# Side-chain edits in a nanobody directed at the ribonuclease P protein

The chosen site on the protein component of ribonuclease P from Flavobacteriaceae posed a problem of mixed chemistry. Nonpolar side chains on a helix and neighbouring strands lay among serines, lysines and arginines. Covering such a surface removes water from both kinds of group, which benefits the nonpolar ones but can leave the polar ones without partners.

Target sequence: MDQSLGIEQRLKNKILIGKLFSQGSSVSKYPLRLVYLKTEHNPETTIKVAVSVSKRSFKKAVDRNRIKRLIREVYRLNKILFTEQVAGESYAFIFLYTGREMPVFDELQNTLVKLSEKFKQQLNT

Starting nanobody sequence: QLQLVESGGGLVQAGGSMRLSCAASRNLDFVPIGWHRQAPGKQRELVAKIFDSITIYADSVKGRFTISRDNTKNTVYLQMNSLKVEDTAVYYCAARDLDTDRDYWGQGTQVTVSS

Co-folded model of the target and the binder:
Amino acid sequence: MDQSLGIEQRLKNKILIGKLFSQGSSVSKYPLRLVYLKTEHNPETTIKVAVSVSKRSFKKAVDRNRIKRLIREVYRLNKILFTEQVAGESYAFIFLYTGREMPVFDELQNTLVKLSEKFKQQLNT
Amino acid sequence: QLQLVESGGGLVQAGGSMRLSCAASRNLDFVPIGWHRQAPGKQRELVAKIFDSITIYADSVKGRFTISRDNTKNTVYLQMNSLKVEDTAVYYCAARDLDTDRDYWGQGTQVTVSS
Repeated sequence: MDQSLGIEQRLKNKILIGKLFSQGSSVSKYPLRLVYLKTEHNPETTIKVAVSVSKRSFKKAVDRNRIKRLIREVYRLNKILFTEQVAGESYAFIFLYTGREMPVFDELQNTLVKLSEKFKQQLNT
Repeated sequence: QLQLVESGGGLVQAGGSMRLSCAASRNLDFVPIGWHRQAPGKQRELVAKIFDSITIYADSVKGRFTISRDNTKNTVYLQMNSLKVEDTAVYYCAARDLDTDRDYWGQGTQVTVSS
């Protein structure tokens, strides 16, 4: 099972990011919120991912980067929970960290699992 | 709820500059925010948007317009340089709160560029 999160899976395209901001749907499980958008079909493209952390809650860039790295790592290890729900389709994701304290890996992992169930439920509606 | 109030519009000669401001009623964490415009008889179009370190511009304004924000004042600015008659439009501040999935629009401010 490929648990990598390479550069091709990072969301960098500004046009796509703009569409995500205007047209995206979302699901939440505190302290994470996922904003997502189905993108134009590309059988070689999976989910492209970005992470955002509040500058108001975390004023030091080093702290924000640590949180981003941790969320990317938790996603990398659990991405099958999302990719199995979108098989054959392409998506853009942005994870928002809405917490006010530094996260702990195990708590984020549990949150991401619950978030994936909400994502599955919302896709099937 | 998020309230958006534009200011700074008016009349300017072609080649001139103008700065628009959009004051938000609260912090803009997780709020992509920016400017749209609508010229007479045309569809509303995106001009510029800012979120985190990401800025997005319409091709027609790249190199001439700069979006920025001051988080201490919850205010977004559009610096418009080298203005052209075709920049004449009503400019709307617009935001999407990613935490609530709600869209917010200001009332608009008229920008008129005379030759």

All structures, and all judgements of whether an edit helped binding, came from computation rather than measurement. Each round tested an edit against the parent sequence, the best design up to that point. Residues were numbered sequentially along each chain, not by an antibody convention.

## Round 1: D29S

D29S, in the binder's first complementarity-determining region (CDR1), greatly reduced predicted binding. Asp29 had rested against target Ser54 and formed a hydrogen bond with it, whereas the serine variant could not be placed reliably on the target. Serine is shorter and uncharged, so it may have lacked the reach or charge suited to a target loop that also carried Lys55 and Arg56.

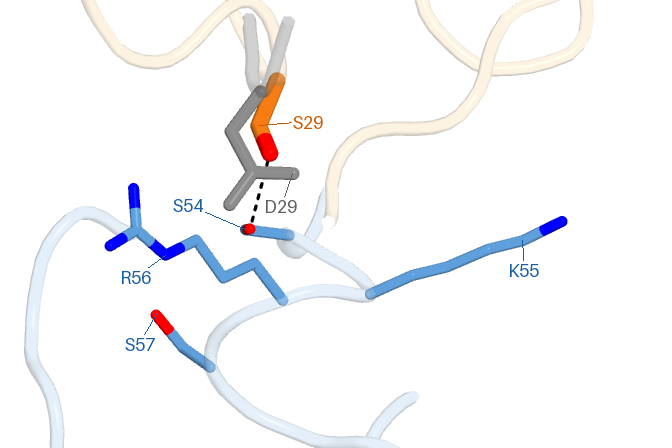
D29S is shown with target Ser54, Lys55, Arg56 and Ser57, with the old side chain in gray, the new one in orange and target residues in blue. The close-ups each come from a single predicted structure, whose polar contacts are dashed; the discussion ignores those that don't recur across predictions.

## Round 2: P32F

Predicted binding was improved by P32F in CDR1, and the edit was carried forward. Pro32 had touched only Phe21 of the target helix, while Phe32 reached both Phe21 and Gly18. The larger aromatic side chain probably covered this nonpolar patch more fully. Elsewhere, binder Asp52 gained a salt bridge to target Lys55, which may also have contributed.

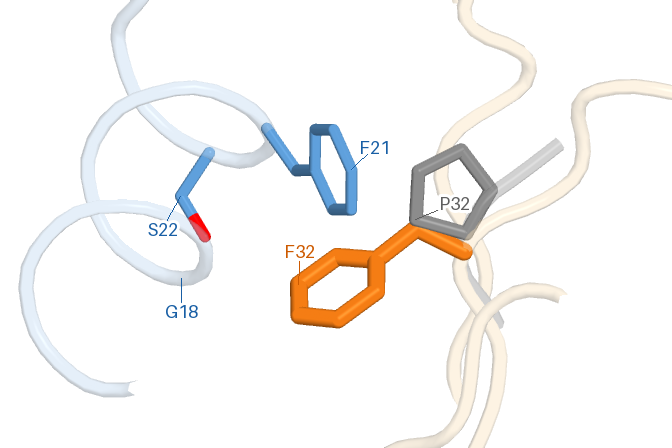
P32F is shown with target Gly18, Phe21 and Ser22.

## Round 3: D29Q

With D29Q in CDR1, predicted binding was sharply reduced. In the parent sequence, Asp29 lay against target Ser54 and Arg56, making a hydrogen bond to the former and a salt bridge to the latter. The glutamine variant gave no dependable complex. Glutamine can form hydrogen bonds but is longer and neutral, which suggested that polarity alone was insufficient here.

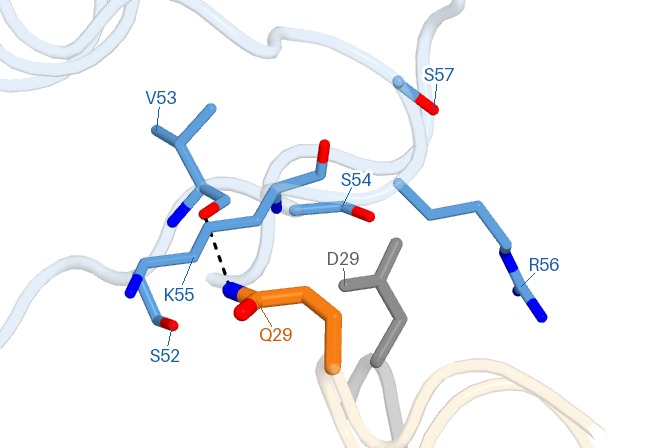
D29Q is shown beside the target segment from Ser52 to Ser57.

## Round 4: I54T

The CDR2 edit I54T greatly reduced predicted binding. Binder Ile54 had made a nonpolar contact with Ile17 of the target helix, and with threonine the binder's placement became uncertain. Threonine retains a branched shape but is smaller and carries a hydroxyl, probably a poor match for a hydrocarbon partner.

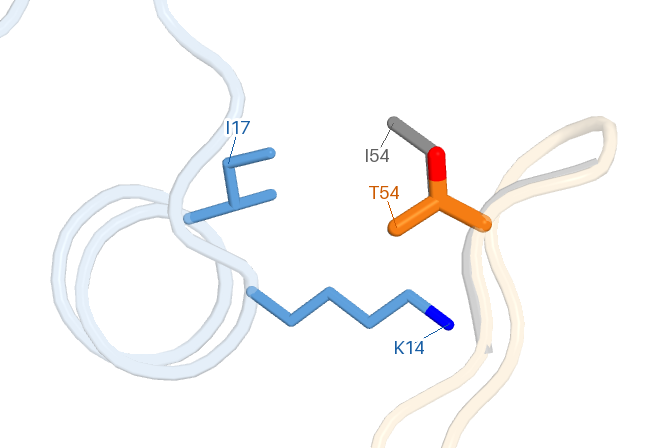
I54T is shown near target Lys14 and Ile17, with the variant superimposed on the parent's pose.

## Round 5: D99P

Predicted binding was reduced by D99P in CDR3. Both residues made a backbone hydrogen bond to target Arg33, so the local contact did not explain the result. Farther away, binder Asp29 lost its salt bridge to target Arg56 and binder Phe51 lost contact with target Ser52, although binder Arg96 gained a hydrogen bond to the backbone of target Ser22. The rigid proline may have shifted how the binder sat.

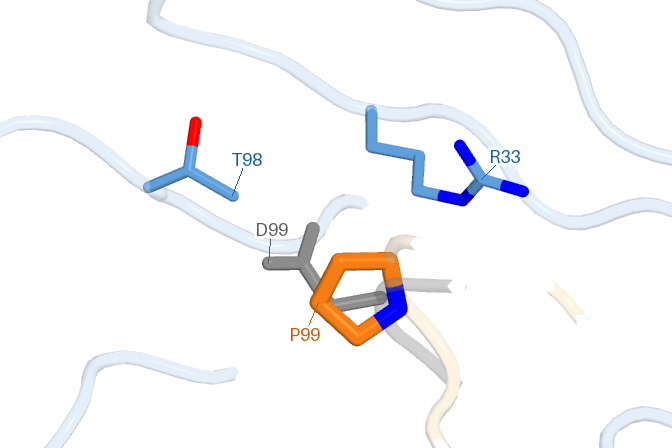
D99P is shown with target Arg33 and Thr98.

## Round 6: T55M

T55M, in CDR2, left predicted binding much reduced. Thr55 had only grazed target Lys14, yet the methionine variant had no trustworthy binding arrangement. So faint a contact did not account for the loss. One possibility was that the short, branched threonine supported the shape of the binder loop.

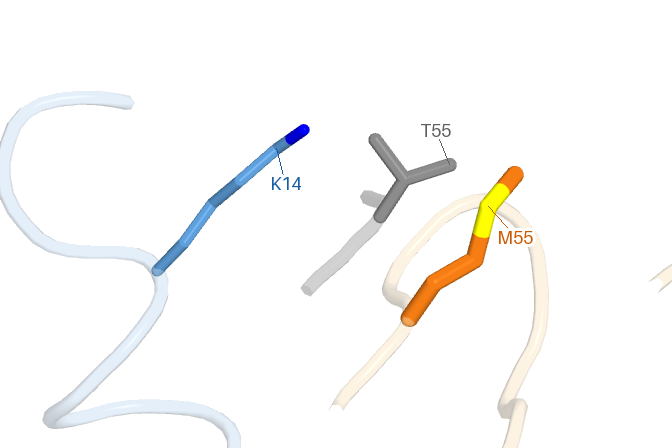
T55M is shown with target Lys14.

## Round 7: D101L

D101L in CDR3 greatly improved predicted binding and joined P32F in the parent sequence. Asp101 had formed a hydrogen bond with target Ser26 and a salt bridge with target Arg33. Leu101 instead lay against target Ser25 and Ser26. Stripping water from a carboxylate is costly, so leucine may have covered this strand more cheaply.

Other contacts changed as well. Binder Asp99 took over the salt bridge to target Arg33, while binder Leu98 lost its backbone hydrogen bond to that residue. New hydrogen bonds involving backbone atoms linked binder Thr55 to target Lys14 and binder Arg96 to target Ser22.

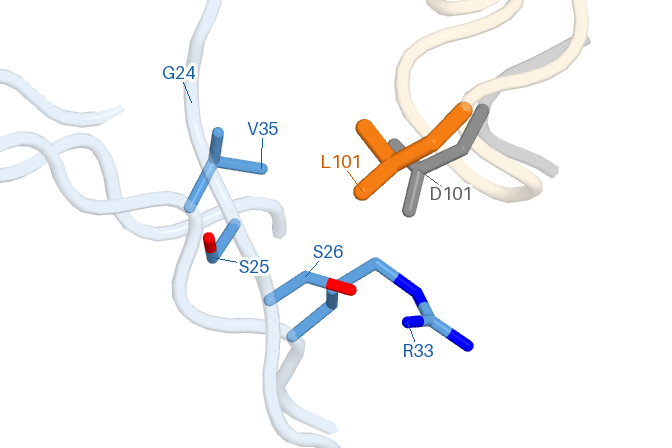
D101L is shown with target Gly24, Ser25, Ser26, Arg33 and Val35.

## Round 8: L98T

Predicted binding was essentially unchanged by L98T in CDR3, and the parent sequence kept leucine. Leu98 had touched target Phe21. Thr98 preserved that contact, reached target Val35 and Leu96, and formed hydrogen bonds to target Arg33 and, through backbone, Ser26. Other contacts were both gained and lost: binder Phe30, for example, met target Tyr97 but left Ser52 and Val53. These changes may have offset one another, as extra contacts at the edited residue brought no net benefit.

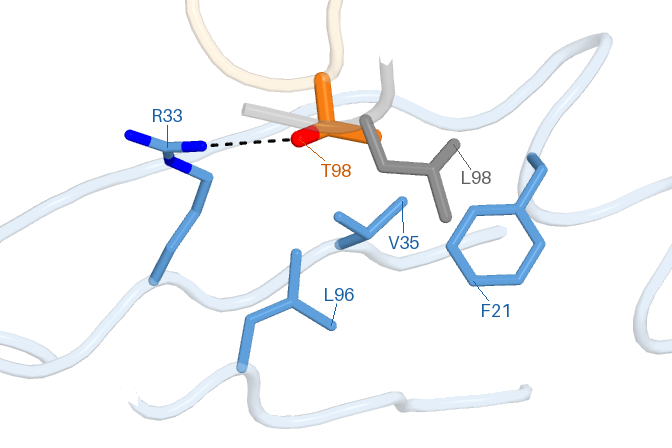
L98T is shown with target Phe21, Arg33, Val35 and Leu96.

## Round 9: D29L

The CDR1 edit D29L strongly reduced predicted binding. Asp29 had contacted target Ser54 and Arg56, with a hydrogen bond to Ser54, and no reliable complex emerged with leucine. Leucine roughly resembles aspartate in shape but has neither its charge nor its hydrogen-bonding side chain. Together with the serine and glutamine variants, this pointed to a need for a short, acidic residue beside the basic target loop.

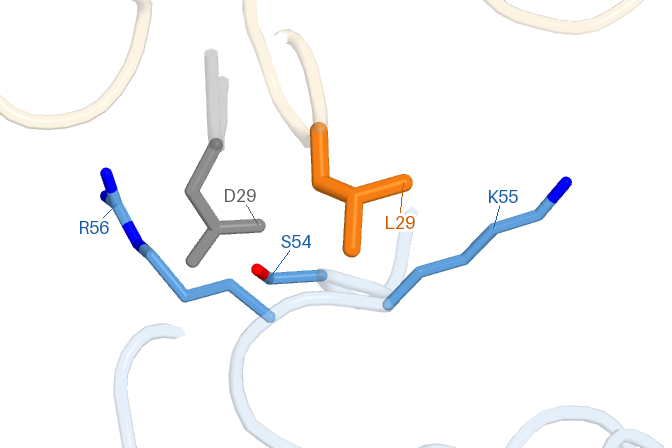
D29L is shown with target Ser54, Lys55 and Arg56.

## Round 10: R96G

After R96G in CDR3, predicted binding was greatly reduced. Arg96 had lain against target Ser22 and donated hydrogen bonds to the backbone of target Phe21 and Ser22, whereas Gly96 scarcely reached Phe21. New contacts, including those of binder Leu98 with target Val35 and Ile94, did not compensate. The arginine probably anchored the binder to exposed carbonyls near the end of the target helix, and glycine may also have loosened CDR3.

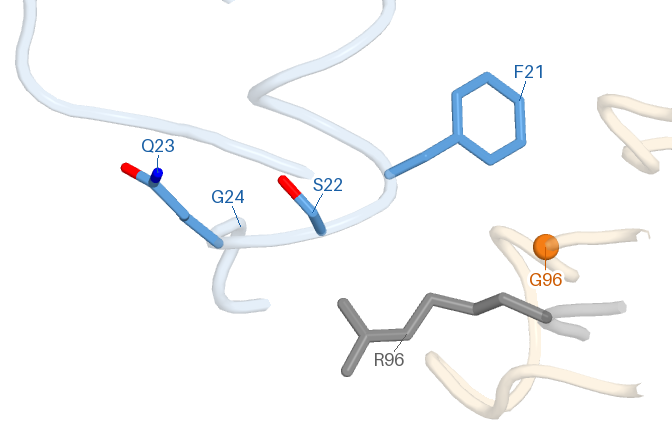
R96G is shown with target Phe21, Ser22, Gln23 and Gly24.

## Round 11: F32A

F32A in CDR1 reduced predicted binding by a wide margin. Ala32 still touched target Phe21, as Phe32 had, and binder Lys49 and Ile56 now met that ring too, while binder Leu101 lost contact with target Ser26. A methyl group presumably buried much less surface than a phenyl ring. This agreed with the earlier advantage of phenylalanine over proline.

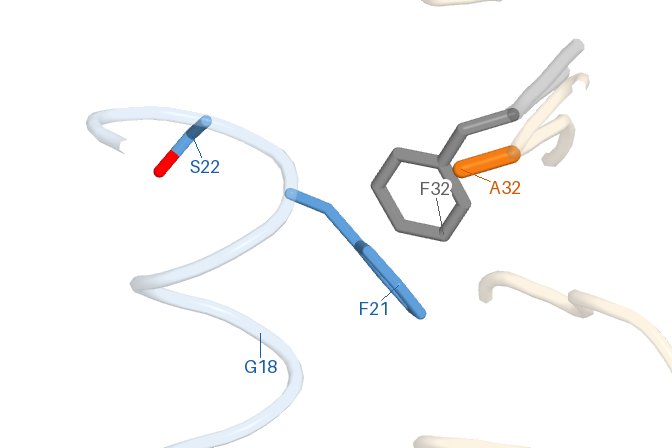
F32A is shown with target Gly18, Phe21 and Ser22.

## Round 12: I54M

I54M in CDR2 left predicted binding about the same and was not carried forward. Met54 maintained isoleucine's contact with target Ile17 and added one with target Phe21. Set beside the threonine result, this suggested that the position needed a sizeable nonpolar side chain but tolerated different shapes.

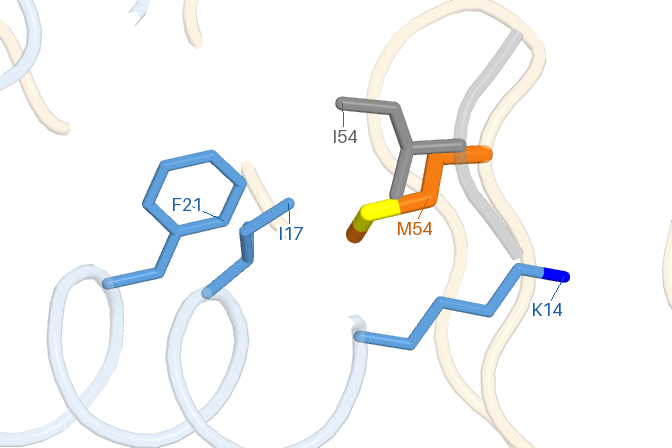
I54M is shown with target Lys14, Ile17 and Phe21.

## Round 13: F30R

Predicted binding was severely reduced by F30R in CDR1. Phe30 had been seated among target Ser52, Val53, Ser54, Leu96 and Thr98, and the arginine variant could not be positioned with confidence. The edit probably removed a well-fitted nonpolar anchor while bringing positive charge close to an already basic target loop.

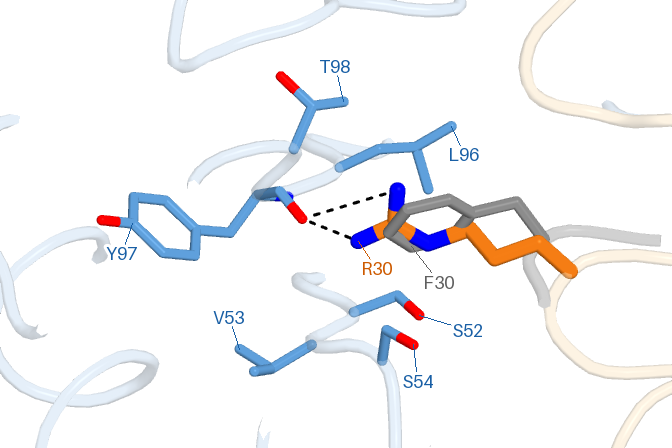
F30R is shown with target Ser52, Val53, Ser54, Leu96, Tyr97 and Thr98.

## Round 14: D52H

D52H, in CDR2, greatly reduced predicted binding. Binder Asp52 had formed a hydrogen bond with target Ser52, and histidine left the binding geometry unresolved. The bulkier, largely neutral ring may have disrupted that bond and forfeited the attraction to nearby target Lys55.

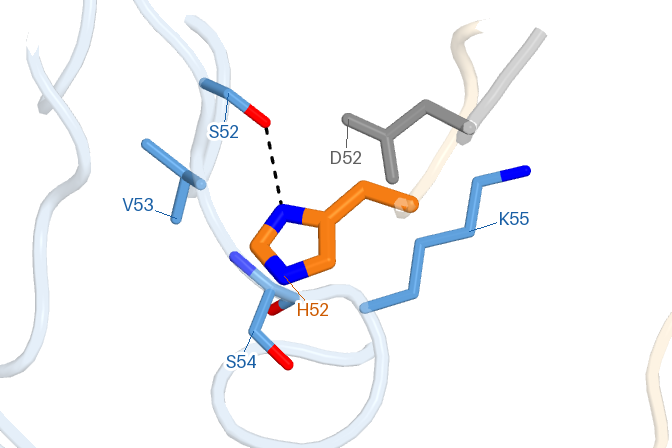
D52H is shown with target Ser52, Val53, Ser54 and Lys55.

## Round 15: L101Y

With L101Y in CDR3, predicted binding was much reduced. Leu101 had touched target Ser25 and Ser26. Tyr101 kept both contacts, added target Gly24 and Val35, and formed a hydrogen bond to the Gly24 backbone. Despite further gains elsewhere, binder Thr55 lost its backbone hydrogen bond to target Lys14, and binder Phe51 and Arg96 no longer rested against target Ser52 and Ser22, respectively. Accommodating the large ring may have compromised the wider fit.

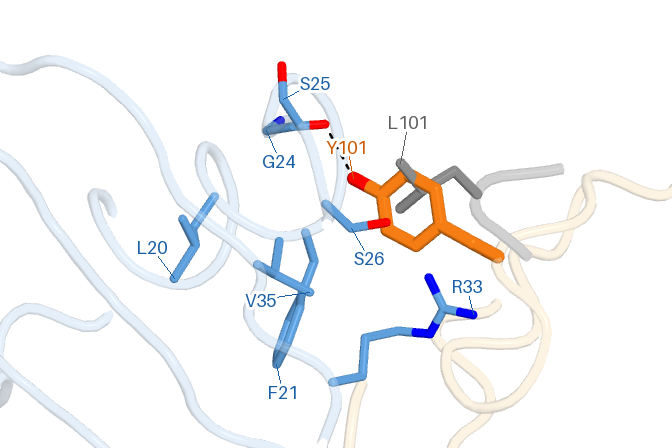
L101Y is shown with target residues including Gly24, Ser25, Ser26, Arg33 and Val35.

## Round 16: D99I

The CDR3 edit D99I improved predicted binding and was retained. Asp99 had made a backbone hydrogen bond and a salt bridge with target Arg33. Ile99 kept the backbone bond and lay against the arginine, while binder Leu101 lost contact with target Ser26. Nonpolar contact with the long arginine side chain may have been worth more than the charge pair. Unlike proline, tested in an earlier parent sequence, isoleucine did not lock the backbone into a ring.

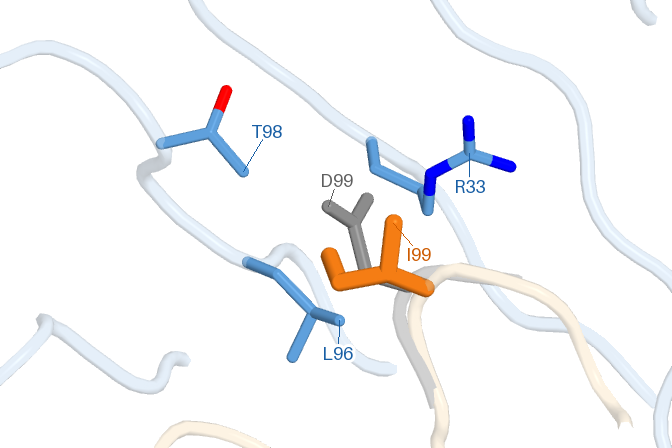
D99I is shown with target Arg33, Leu96 and Thr98.

## The combined design: P32F+D99I+D101L

The best design overall carried P32F+D99I+D101L. Its predicted binding was greatly improved over that of the starting nanobody, and its interface was modelled with confidence.

Final nanobody sequence: QLQLVESGGGLVQAGGSMRLSCAASRNLDFVFIGWHRQAPGKQRELVAKIFDSITIYADSVKGRFTISRDNTKNTVYLQMNSLKVEDTAVYYCAARDLITLRDYWGQGTQVTVSS

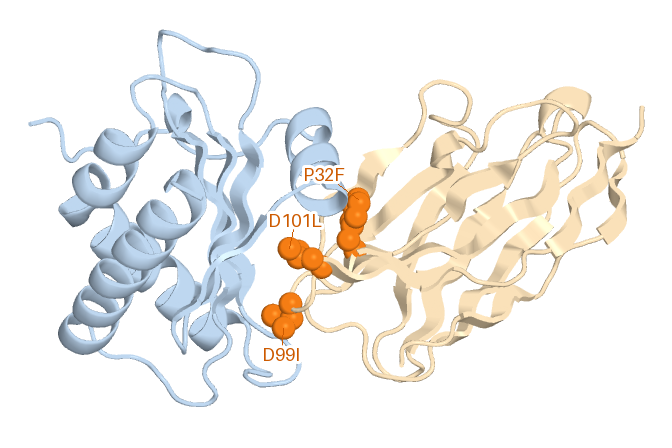
The whole final complex is shown with the target in pale blue, the binder in pale orange and the side chains of P32F+D99I+D101L as orange spheres.

## What the predictions favored

The predictions favored nonpolar coverage combined with a few specific polar anchors. Phenylalanine was preferred at binder position 30, against target Val53 and Leu96, and at position 32, against target Phe21. Binder Phe51, which was never varied, also met Phe21, as did position 98, where leucine or threonine served. Binder position 54 accepted isoleucine or methionine opposite target Ile17. In CDR3, isoleucine at 99 and leucine at 101 were preferred to aspartates, even though each aspartate could pair with target Arg33.

The favored polar residues were binder Asp29 and Asp52 beside the target segment from Ser52 to Arg56, binder Arg96 at the end of the target helix, and binder Thr55 near target Lys14. The predictions argued against replacing these anchors, shrinking binder position 32, or placing arginine at 30, threonine at 54, proline at 99 or tyrosine at 101. Acidic side chains thus appeared most useful beside the target's basic loop, and medium-sized aliphatic ones around its Ser25 and Arg33.